# Mutating a nanobody against a cupin barrel protein

The nanobody covered a mostly polar surface on a Cupin 2 conserved barrel domain protein from Dethiosulfovibrio. A histidine-bearing loop ran through the middle of the site, with the acidic end of the chain to one side.

Target sequence: MKDLFVDYSGVRPRLDNGDMVQKVLARGGKLMLAETAFPKKGAVLPDHSHDHEQVTYMVKGRLLFSVEGVRREIGPGDSVYIPANAVHGARVLEDGTVAVDAFTPQREDFLE

Starting nanobody: EVQLVESGGGLVQAGGSLRLSCVASGITIRINIMAWYRQPPGNERDWVATISGNNIKYADSVKGRFTVSRDNAKNTLYLQMNSLEPEDTATYYCWDLSKNIWGQGTLVTVSS

Backbone model:
């Protein structure tokens, strides 16, 4: 049986490049949860799209989040829905910002 | 060493066509989310198109004139640009969103 429970302390980053640290958390079937940390304010996630639906939940910090040209600041406890193929991006407004993303289907590109 | 290298830029008359290439080395792009951007002289970098799986989304300003494709055997992303206008003059960049890697760009100049 694949692991149903993911101990955060054992999760290694799939991407760690100075601007963001990304970790794949629990996943299975059609669902994936991932965490993205942004150490420094001013970092930009350029506008892009993907065929996965996404929900983003803010754990701490603040992002200026864009979906199809609509911009909102989001902070702890806020969430945003990104439909399949919607153009979205973000600018980091605070050091140490952390968001969690749920995807369906799973982001296979995160597993390589 | 991981890199993306754009090529195929140059000078073209209005109404003409160009095909840009983005060759990836050190990574495989087959399942990655890839995008094209352009930066007109003296302006911000603008999103042009994203490919995710077999789905491609285009900016309204290029829809119907530009086509993105991917050749997995050559590990290469393409941008076919038709019906070029002087406003398409820009440095064109490819971006691997999955790995957060940018190319160095290729200049396209469209003369009237």
């Amino acid at each position: 049986m694949k692991d149903l429970f993911v101990d955060y302390s054992g999760v290694r980053p799939r991407l760690d490049n100075g601007d963001m640290v990304q970790k794949v958390l629990a996943r299975g079937g059609k669902l994936m949860l991932a965490e993205t940390a942004f150490p420094k304010k001013g970092a930009v996630l350029p506008d892009h799209s993907h065929d996965h639906e996404q929900v983003t939940y803010m754990v701490k910090g603040r992002l200026l989040f864009s979906v199809e040209g609509v911009r909102r600041e989001i902070g702890p406890g806020d969430s945003v829905y990104i439909p399949a193929n919607a153009v979205h991006g973000a600018r980091v407004l605070e050091d140490g910002t952390v968001a969690v993303d749920a995807f369906t289907p799973q982001r296979e590109d995160f597993l390589e | 060493e991981v890199q993306l290298v754009e090529s195929g830029g140059g000078l073209v008359q209005a109404g003409g066509s160009l095909r840009l290439s983005c060759v990836a080395s050190g990574i495989t792009i087959r399942i990655n989310i890839m995008a094209w951007y352009r930066q007109p002289p003296g302006n911000e970098r603008d999103w042009v198109a994203t490919i995710s799986g077999n789905n491609i989304k285009y900016a309204d300003s290029v829809k119907g004139r530009f086509t993105v494709s991917r050749d997995n055997a050559k590990n290469t992303l393409y941008l076919q640009m038709n019906s070029l206008e002087p406003e398409d003059t820009a440095t064109y960049y490819c971006w691997d969103l999955s790995k957060n890697i940018w190319g160095q760009g290729t200049l396209v100049t469209v003369s009237s």

Residues are numbered sequentially along each chain, not by an antibody scheme. All structures and outcomes here were inferred from computer predictions, not measured.

The target's central loop, Pro46 to Asp51, met the nanobody's framework and all three of its binding loops, the CDRs. CDR1 and CDR3 also reached the target's tail, from Arg107 onward. Each mutant was made from, and compared with, the best design so far, called the reference.

## 1. Ile33→Ala and Ser52→Gln

Ile33 in CDR1 rested against the target's His50 and Arg107. Ser52 in CDR2 also touched His50 and hydrogen-bonded to the target's Asp51 backbone. With both replaced, predicted affinity fell sharply.

No reliable pose emerged, so the cause is uncertain. Alanine may have left a gap, or glutamine may have been too long to sit so near the loop.

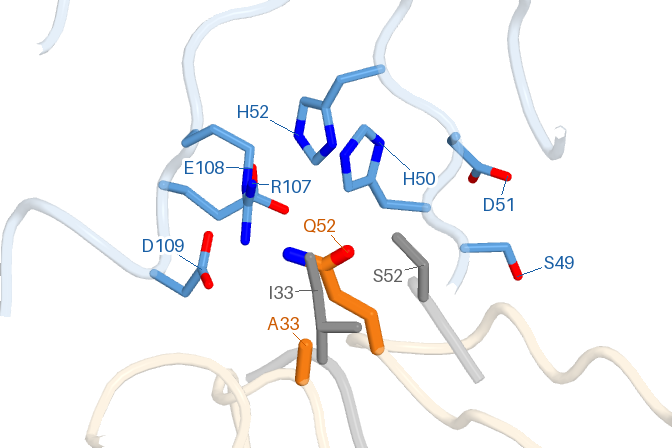
Ser52→Gln and Ile33→Ala near the target's His50, Asp51 and Arg107, with old side chains gray, new ones orange and target residues blue. In every panel, a dashed line is a polar contact in that particular model; the discussion ignores those that don't recur across predictions.

## 2. Ile33→Asn and Thr50→Ser

This mutant put a polar amide in place of Ile33 and trimmed a methyl group from Thr50, the CDR2 residue lying against the target's Ser49. It was a much poorer predicted binder.

The model could not place it with confidence. Both mutations removed nonpolar surface beside the central loop, which may have loosened the fit.

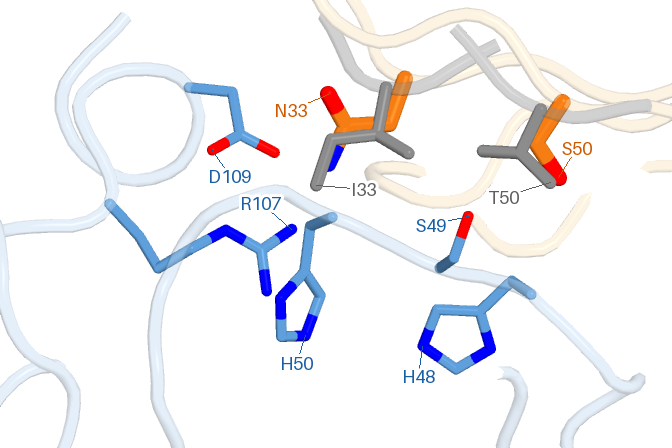
Ile33→Asn and Thr50→Ser beside the target's Ser49, His50 and Arg107.

## 3. Asn32→Ala and Asn55→Gly

Asn32 in CDR1 only grazed the target's Asp109, whereas Asn55 in CDR2 lay against the target's Asp51 and hydrogen-bonded to it. The predicted effect of changing both was negative.

The pose was uncertain. Glycine cannot make Asn55's side-chain bond, a plausible cost, although Ala32 may also have contributed.

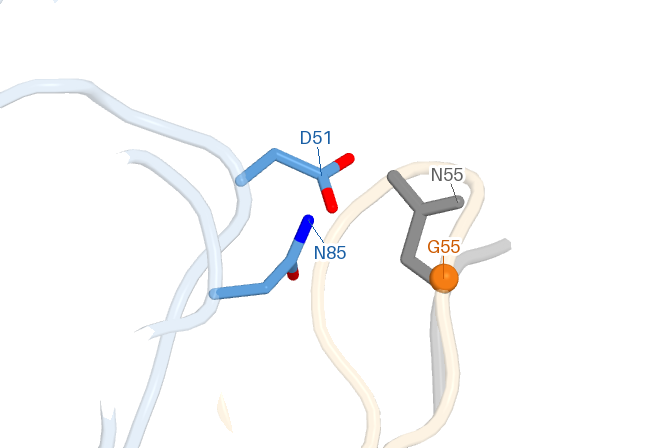
Asn55→Gly near the target's Asp51 and Asn85.

## 4. Ser52→Thr and Ser98→Asn

Ser52, next to the target's His50 and Asp51, gained a methyl group. Ser98 in CDR3 had hydrogen-bonded to the target's Asp109 and, through its own backbone, to the target's Arg14. The pair was predicted to be strongly deleterious.

With no dependable pose, contacts could not explain why such modest changes cost so much.

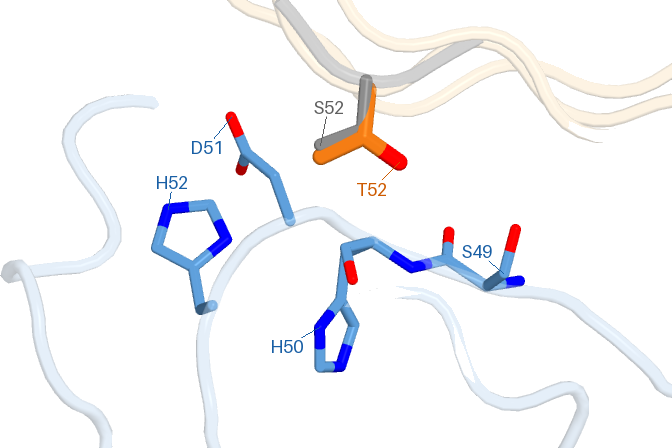
Ser52→Thr laid onto the reference pose, by the target's Ser49, His50 and Asp51.

## 5. Thr50→Gly and Leu97→Met

Thr50 had contacted the target's Ser49, and Leu97 in CDR3 had leaned on the target's His48. These substitutions were expected to hurt.

The model settled on no clear arrangement. Glycine left no side chain to meet Ser49 and may have made CDR2 floppier, but its effect could not be separated from methionine's.

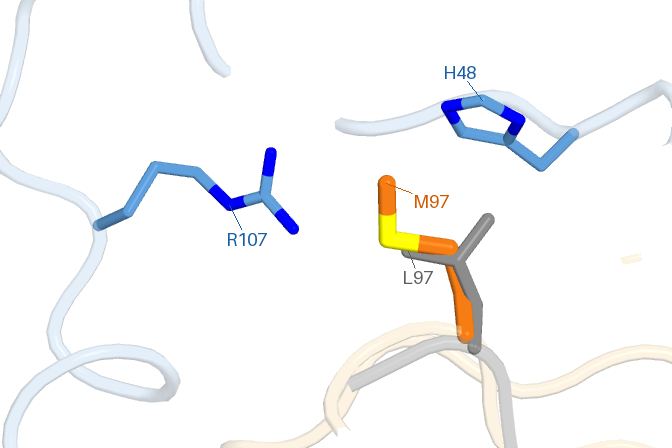
Leu97→Met near the target's His48 and Arg107.

## 6. Ile31→Phe and Ser52→Arg

Ile31 in CDR1 lay across the target's Glu108, Asp109 and Glu112, while Ser52 sat close to the central loop. Enlarging both sent predicted affinity steeply down.

No trustworthy pose resulted. Arginine might seem a natural partner for the target's Asp51, but a favorable charge is little use without room, and either new side chain could have crowded the interface.

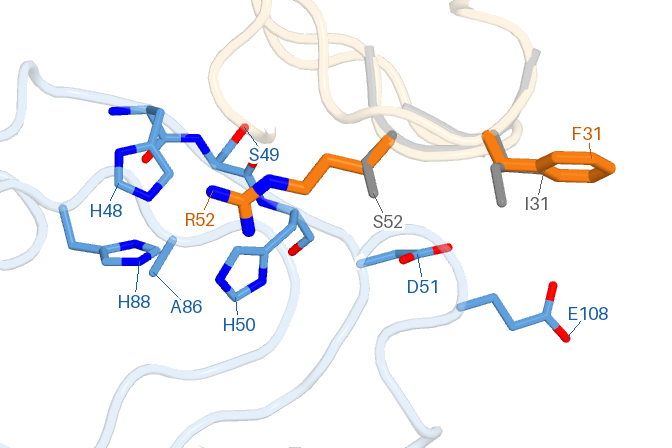
Ser52→Arg and Ile31→Phe laid onto the reference pose, with the target's His50, Asp51 and Glu108.

## 7. Ser52→His and Lys99→Arg

A ring replaced Ser52's small hydroxyl side chain. Lys99 in CDR3 had hydrogen-bonded to the target's Glu112 backbone while sitting near the like-charged target residue Arg14. The result was a poorer predicted binder.

Its placement was unresolved. Histidine may have been too bulky, and arginine kept the positive charge that could repel Arg14.

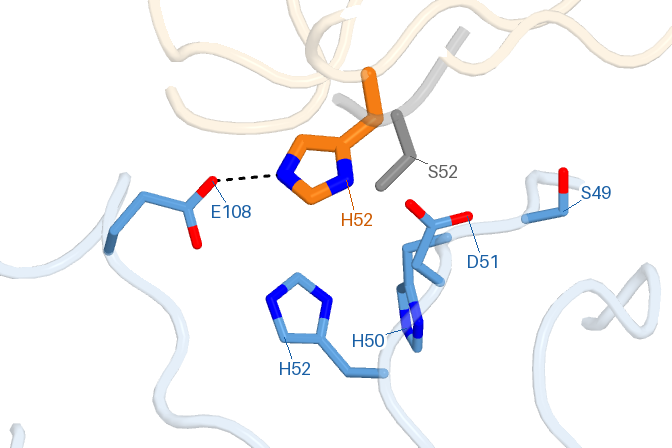
The nanobody's Ser52→His mutation beside the target's Ser49, His50 and Asp51.

## 8. Ile33→Tyr and Lys57→Asn

Ile33, against the target's His50 and Arg107, became aromatic. Lys57 in CDR2 had formed a salt bridge with the target's Glu68, hydrogen-bonded to its Asn85 backbone and touched its Val87. Predicted affinity fell.

The pose was unreliable, but short, neutral asparagine cannot form a salt bridge, and tyrosine may have fitted poorly.

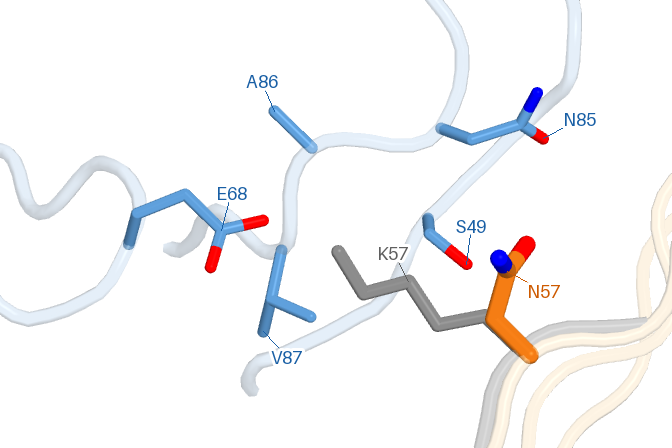
Lys57→Asn laid onto the reference pose, near the target's Glu68, Asn85 and Val87.

## 9. Ile33→Thr and Lys57→Asn

Asparagine again replaced Lys57, the partner of the target's Glu68, while Ile33 became threonine, similarly branched but smaller and polar. This combination was predicted to be deleterious.

Thr33 only brushed the target's Ser49, His50, Arg107 and Asp109. Asn57 hydrogen-bonded to Ser49 but kept none of lysine's contacts. Elsewhere, the nanobody's Ile31, Thr50 and Ser52 lost interactions with the target's Glu112, Ser49 and Asp51 backbone, respectively. The new bond apparently could not offset a generally looser interface.

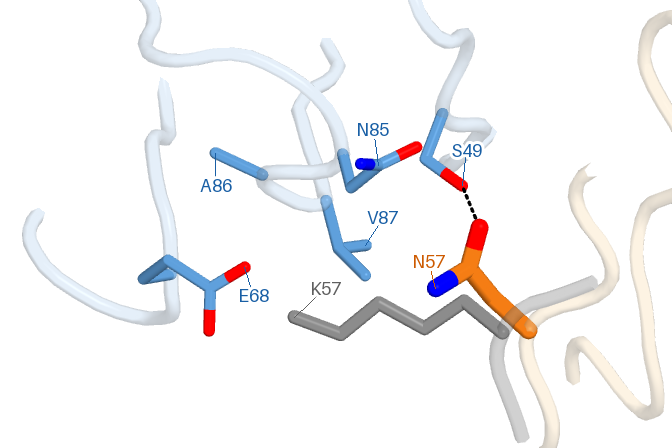
Lys57→Asn among the target's Ser49, Glu68, Asn85 and Val87.

## 10. Ile33→Tyr and Ser52→Asn

Both original residues touched the target's His50, and both replacements were larger. The predicted effect was strongly negative.

The model offered no convincing pose. Crowding around His50 is one possible explanation.

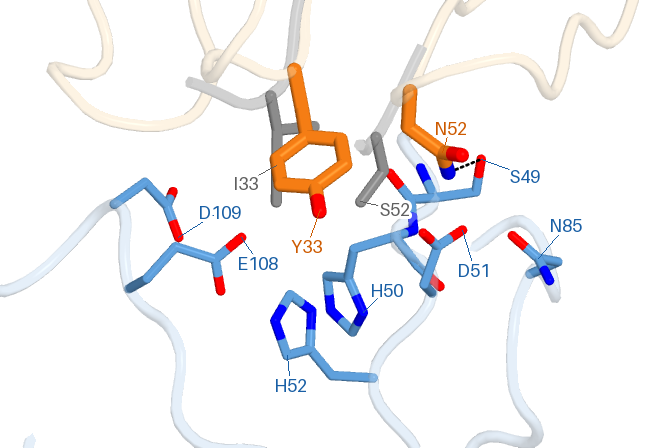
Ile33→Tyr and Ser52→Asn around the target's Ser49, His50 and Asp51.

## 11. Ile31→Val and Leu97→Met

Ile31, on the target's acidic tail, lost a carbon, and Leu97, on the target's His48, became unbranched. Together the mutations were expected to hurt considerably.

No firm pose was available to explain this. Methionine had now appeared in two unfavorable mutants, though never alone.

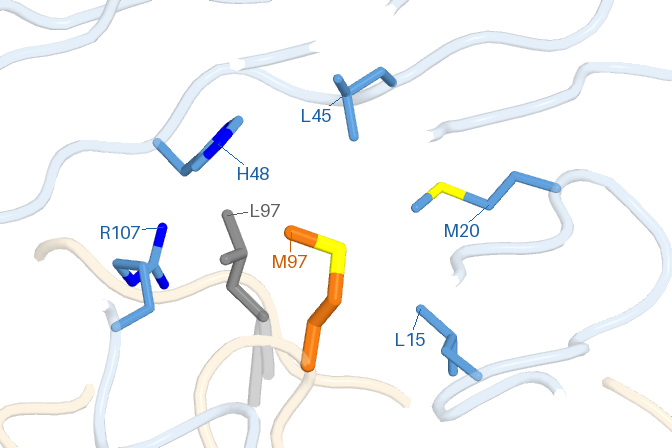
Leu97→Met with the target's Met20, Leu45, His48 and Arg107.

## 12. Ser52→Pro and Ser98→Thr

These serines had hydrogen-bonded to the target's Asp51 backbone and Asp109, respectively. Their replacement produced a far poorer predicted binder.

The binding geometry was uncertain. Proline restricts the backbone and lacks a hydroxyl, so it may have distorted CDR2. Threonine's share of the loss was unknown.

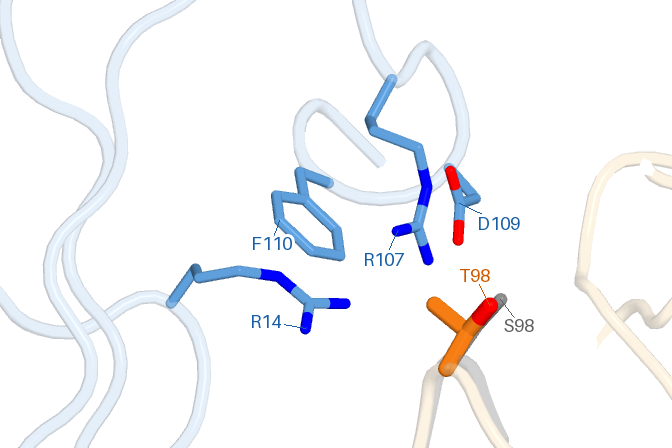
Ser98→Thr laid onto the reference pose, near the target's Arg14 and Asp109.

## 13. Ser52→Thr and Leu97→Asn

Threonine again replaced Ser52 beside the target's His50 and Asp51, while Leu97, against the target's His48, became polar. Predicted affinity rose, and this mutant became the reference.

Asn97 hydrogen-bonded to the target's His48 and Arg107. Thr52 rested on His50 and Asp51, without serine's backbone bond. The nanobody's Tyr37 added contact with the target's Asp47, and Thr50 gained a hydrogen bond to the target's Ser49 backbone.

An amide probably suited these polar neighbors better than leucine, though neither mutation was tested alone. Since Thr52 was tolerated here, mutant 4's loss may have come from Asn98 or from that particular pairing.

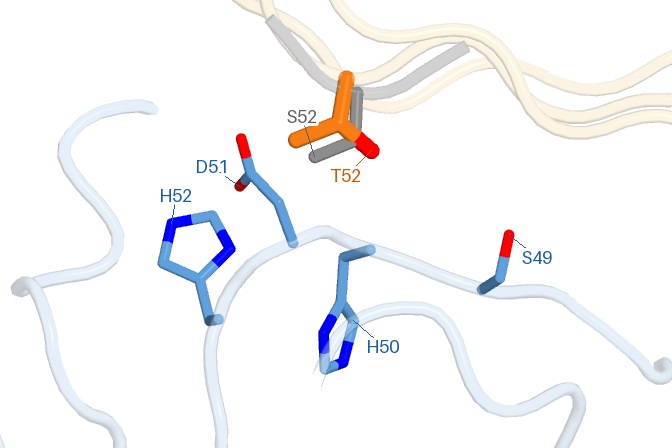
Ser52→Thr next to the target's Ser49, His50 and Asp51.

## 14. Ile33→Ala and Asn97→Gln

Alanine removed most of Ile33's bulk from the target's His50 and Arg107. Glutamine lengthened Asn97, which had bonded to the target's His48 and Arg107. The predicted effect was large and negative.

There was no credible pose. The longer amide may have overshot its partners, but Ala33 had also appeared in mutant 1's steep decline.

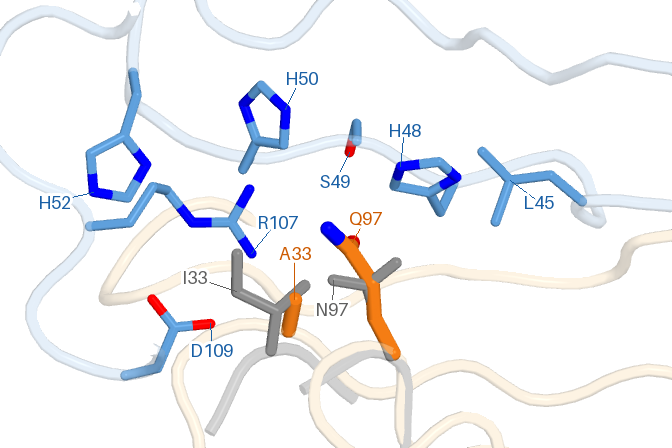
Asn97→Gln and Ile33→Ala near the target's His48, His50 and Arg107.

## 15. Thr50→Asn and Ser98→Lys

In the reference, Thr50 touched the target's Ser49 and bonded to its backbone, while Ser98 bonded to the target's Arg14 and Asp109. The new pair was predicted to be beneficial and was carried forward.

Asn50 hydrogen-bonded to both the backbone and side chain of Ser49 and reached the target's His48. Thr52 also gained a bond to the Ser49 backbone. Lys98 kept the backbone bond to Arg14 and, though it lost the bond to Asp109, lay along that residue and the target's Glu112.

The nanobody's Lys99 was no longer close to Arg14, while Ile33 lost contact with the target's Arg107 and Asn97 lost its bond to His48. Richer bonding to Ser49 and a positive charge near the acidic tail plausibly outweighed those losses.

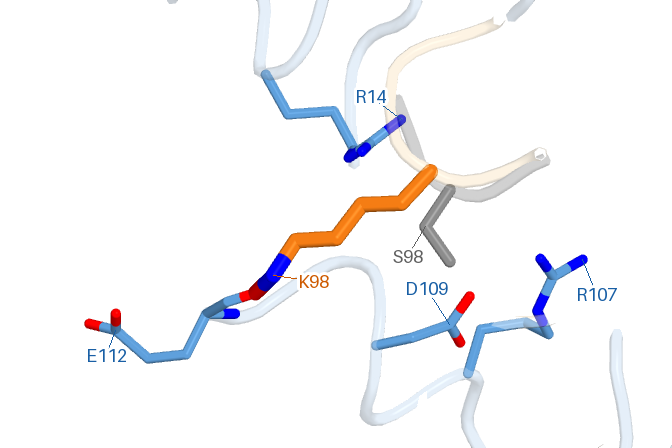
Ser98→Lys among the target's Arg14, Asp109 and Glu112.

## 16. Asn55→Tyr and Lys57→Leu

Asn55 now hydrogen-bonded to the target's Asp51 and Asn85, and Lys57 still paired with the target's Glu68. With more hydrophobic residues at both positions, predicted affinity dropped a long way.

The pose was not dependable. Leucine could not supply the salt bridge, and tyrosine was probably a poor stand-in for a compact amide.

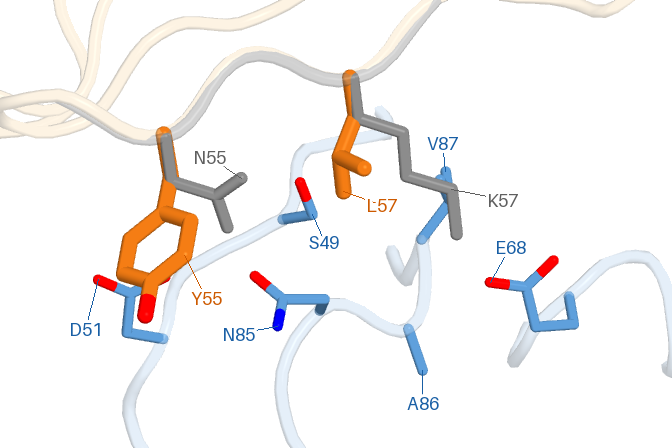
Lys57→Leu and Asn55→Tyr laid onto the reference pose, by the target's Asp51, Glu68 and Asn85.

## 17. Thr52→Asp and Lys98→Gly

Thr52 had touched the target's His50 and bonded to its Ser49 backbone, while Lys98 had lain along the target's Asp109 and Glu112. The mutant was a much poorer predicted binder, so the reference stayed.

Asp52 kept the His50 contact but bonded to the target's Asp51 backbone instead. Gly98 retained only the backbone bond to the target's Arg14. Ile33 regained the target's Arg107 and Asn97 regained its His48, evidently not enough. Adding a negative charge and removing a positive one probably suited this acidic surface badly.

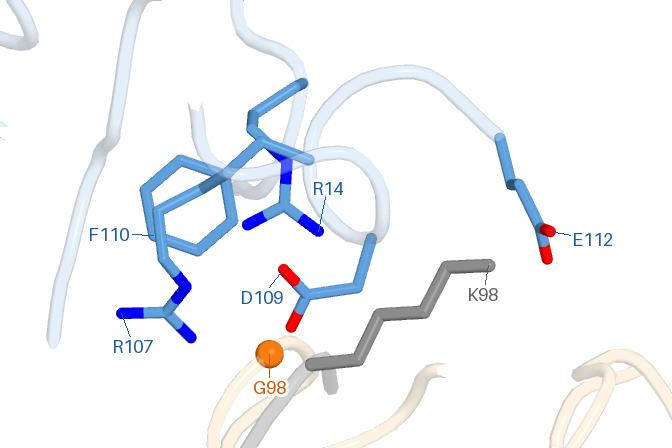
Lys98→Gly near the target's Arg14, Asp109 and Glu112.

## What the target wants from a binder

Mutant 15 was the best design, carrying Thr50→Asn, Ser52→Thr, Leu97→Asn and Ser98→Lys. It was a far better predicted binder than the starting nanobody, with a moderately confident modelled interface.

Final nanobody: EVQLVESGGGLVQAGGSLRLSCVASGITIRINIMAWYRQPPGNERDWVANITGNNIKYADSVKGRFTVSRDNAKNTLYLQMNSLEPEDTATYYCWDNKKNIWGQGTLVTVSS

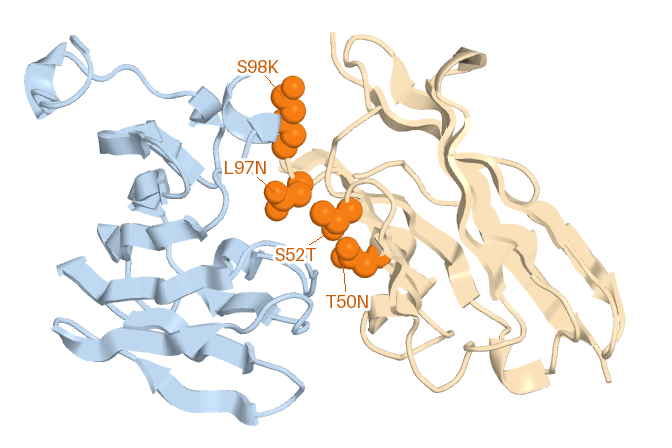
The final complex, with the target pale blue, the nanobody pale orange and side chains that differ from the start as orange spheres.

The predictions favored compact polar side chains around the target's central loop: the nanobody's Asn50 and Thr52 for the target's Ser49, Asn55 for its Asp51 and Asn85, and Asn97 for its Arg107. They also favored lysines facing acidic residues, with Lys57 at the target's Glu68 and Lys98 beside its Asp109 and Glu112.

Nonpolar contact came from the nanobody's Ile31 on the target's tail and Ile33 on its His50. The aromatic residues Tyr37, Trp47, Trp95 and Trp102 covered the target's Leu45 to His48 and Val87, but were never varied.

Because mutations came in pairs, the cautions are tentative. The predictions argued against replacing either isoleucine, removing Asn55's amide or Lys57's charge, putting a bulky, acidic or proline residue at nanobody position 52, and stripping position 50 or 98 down to glycine.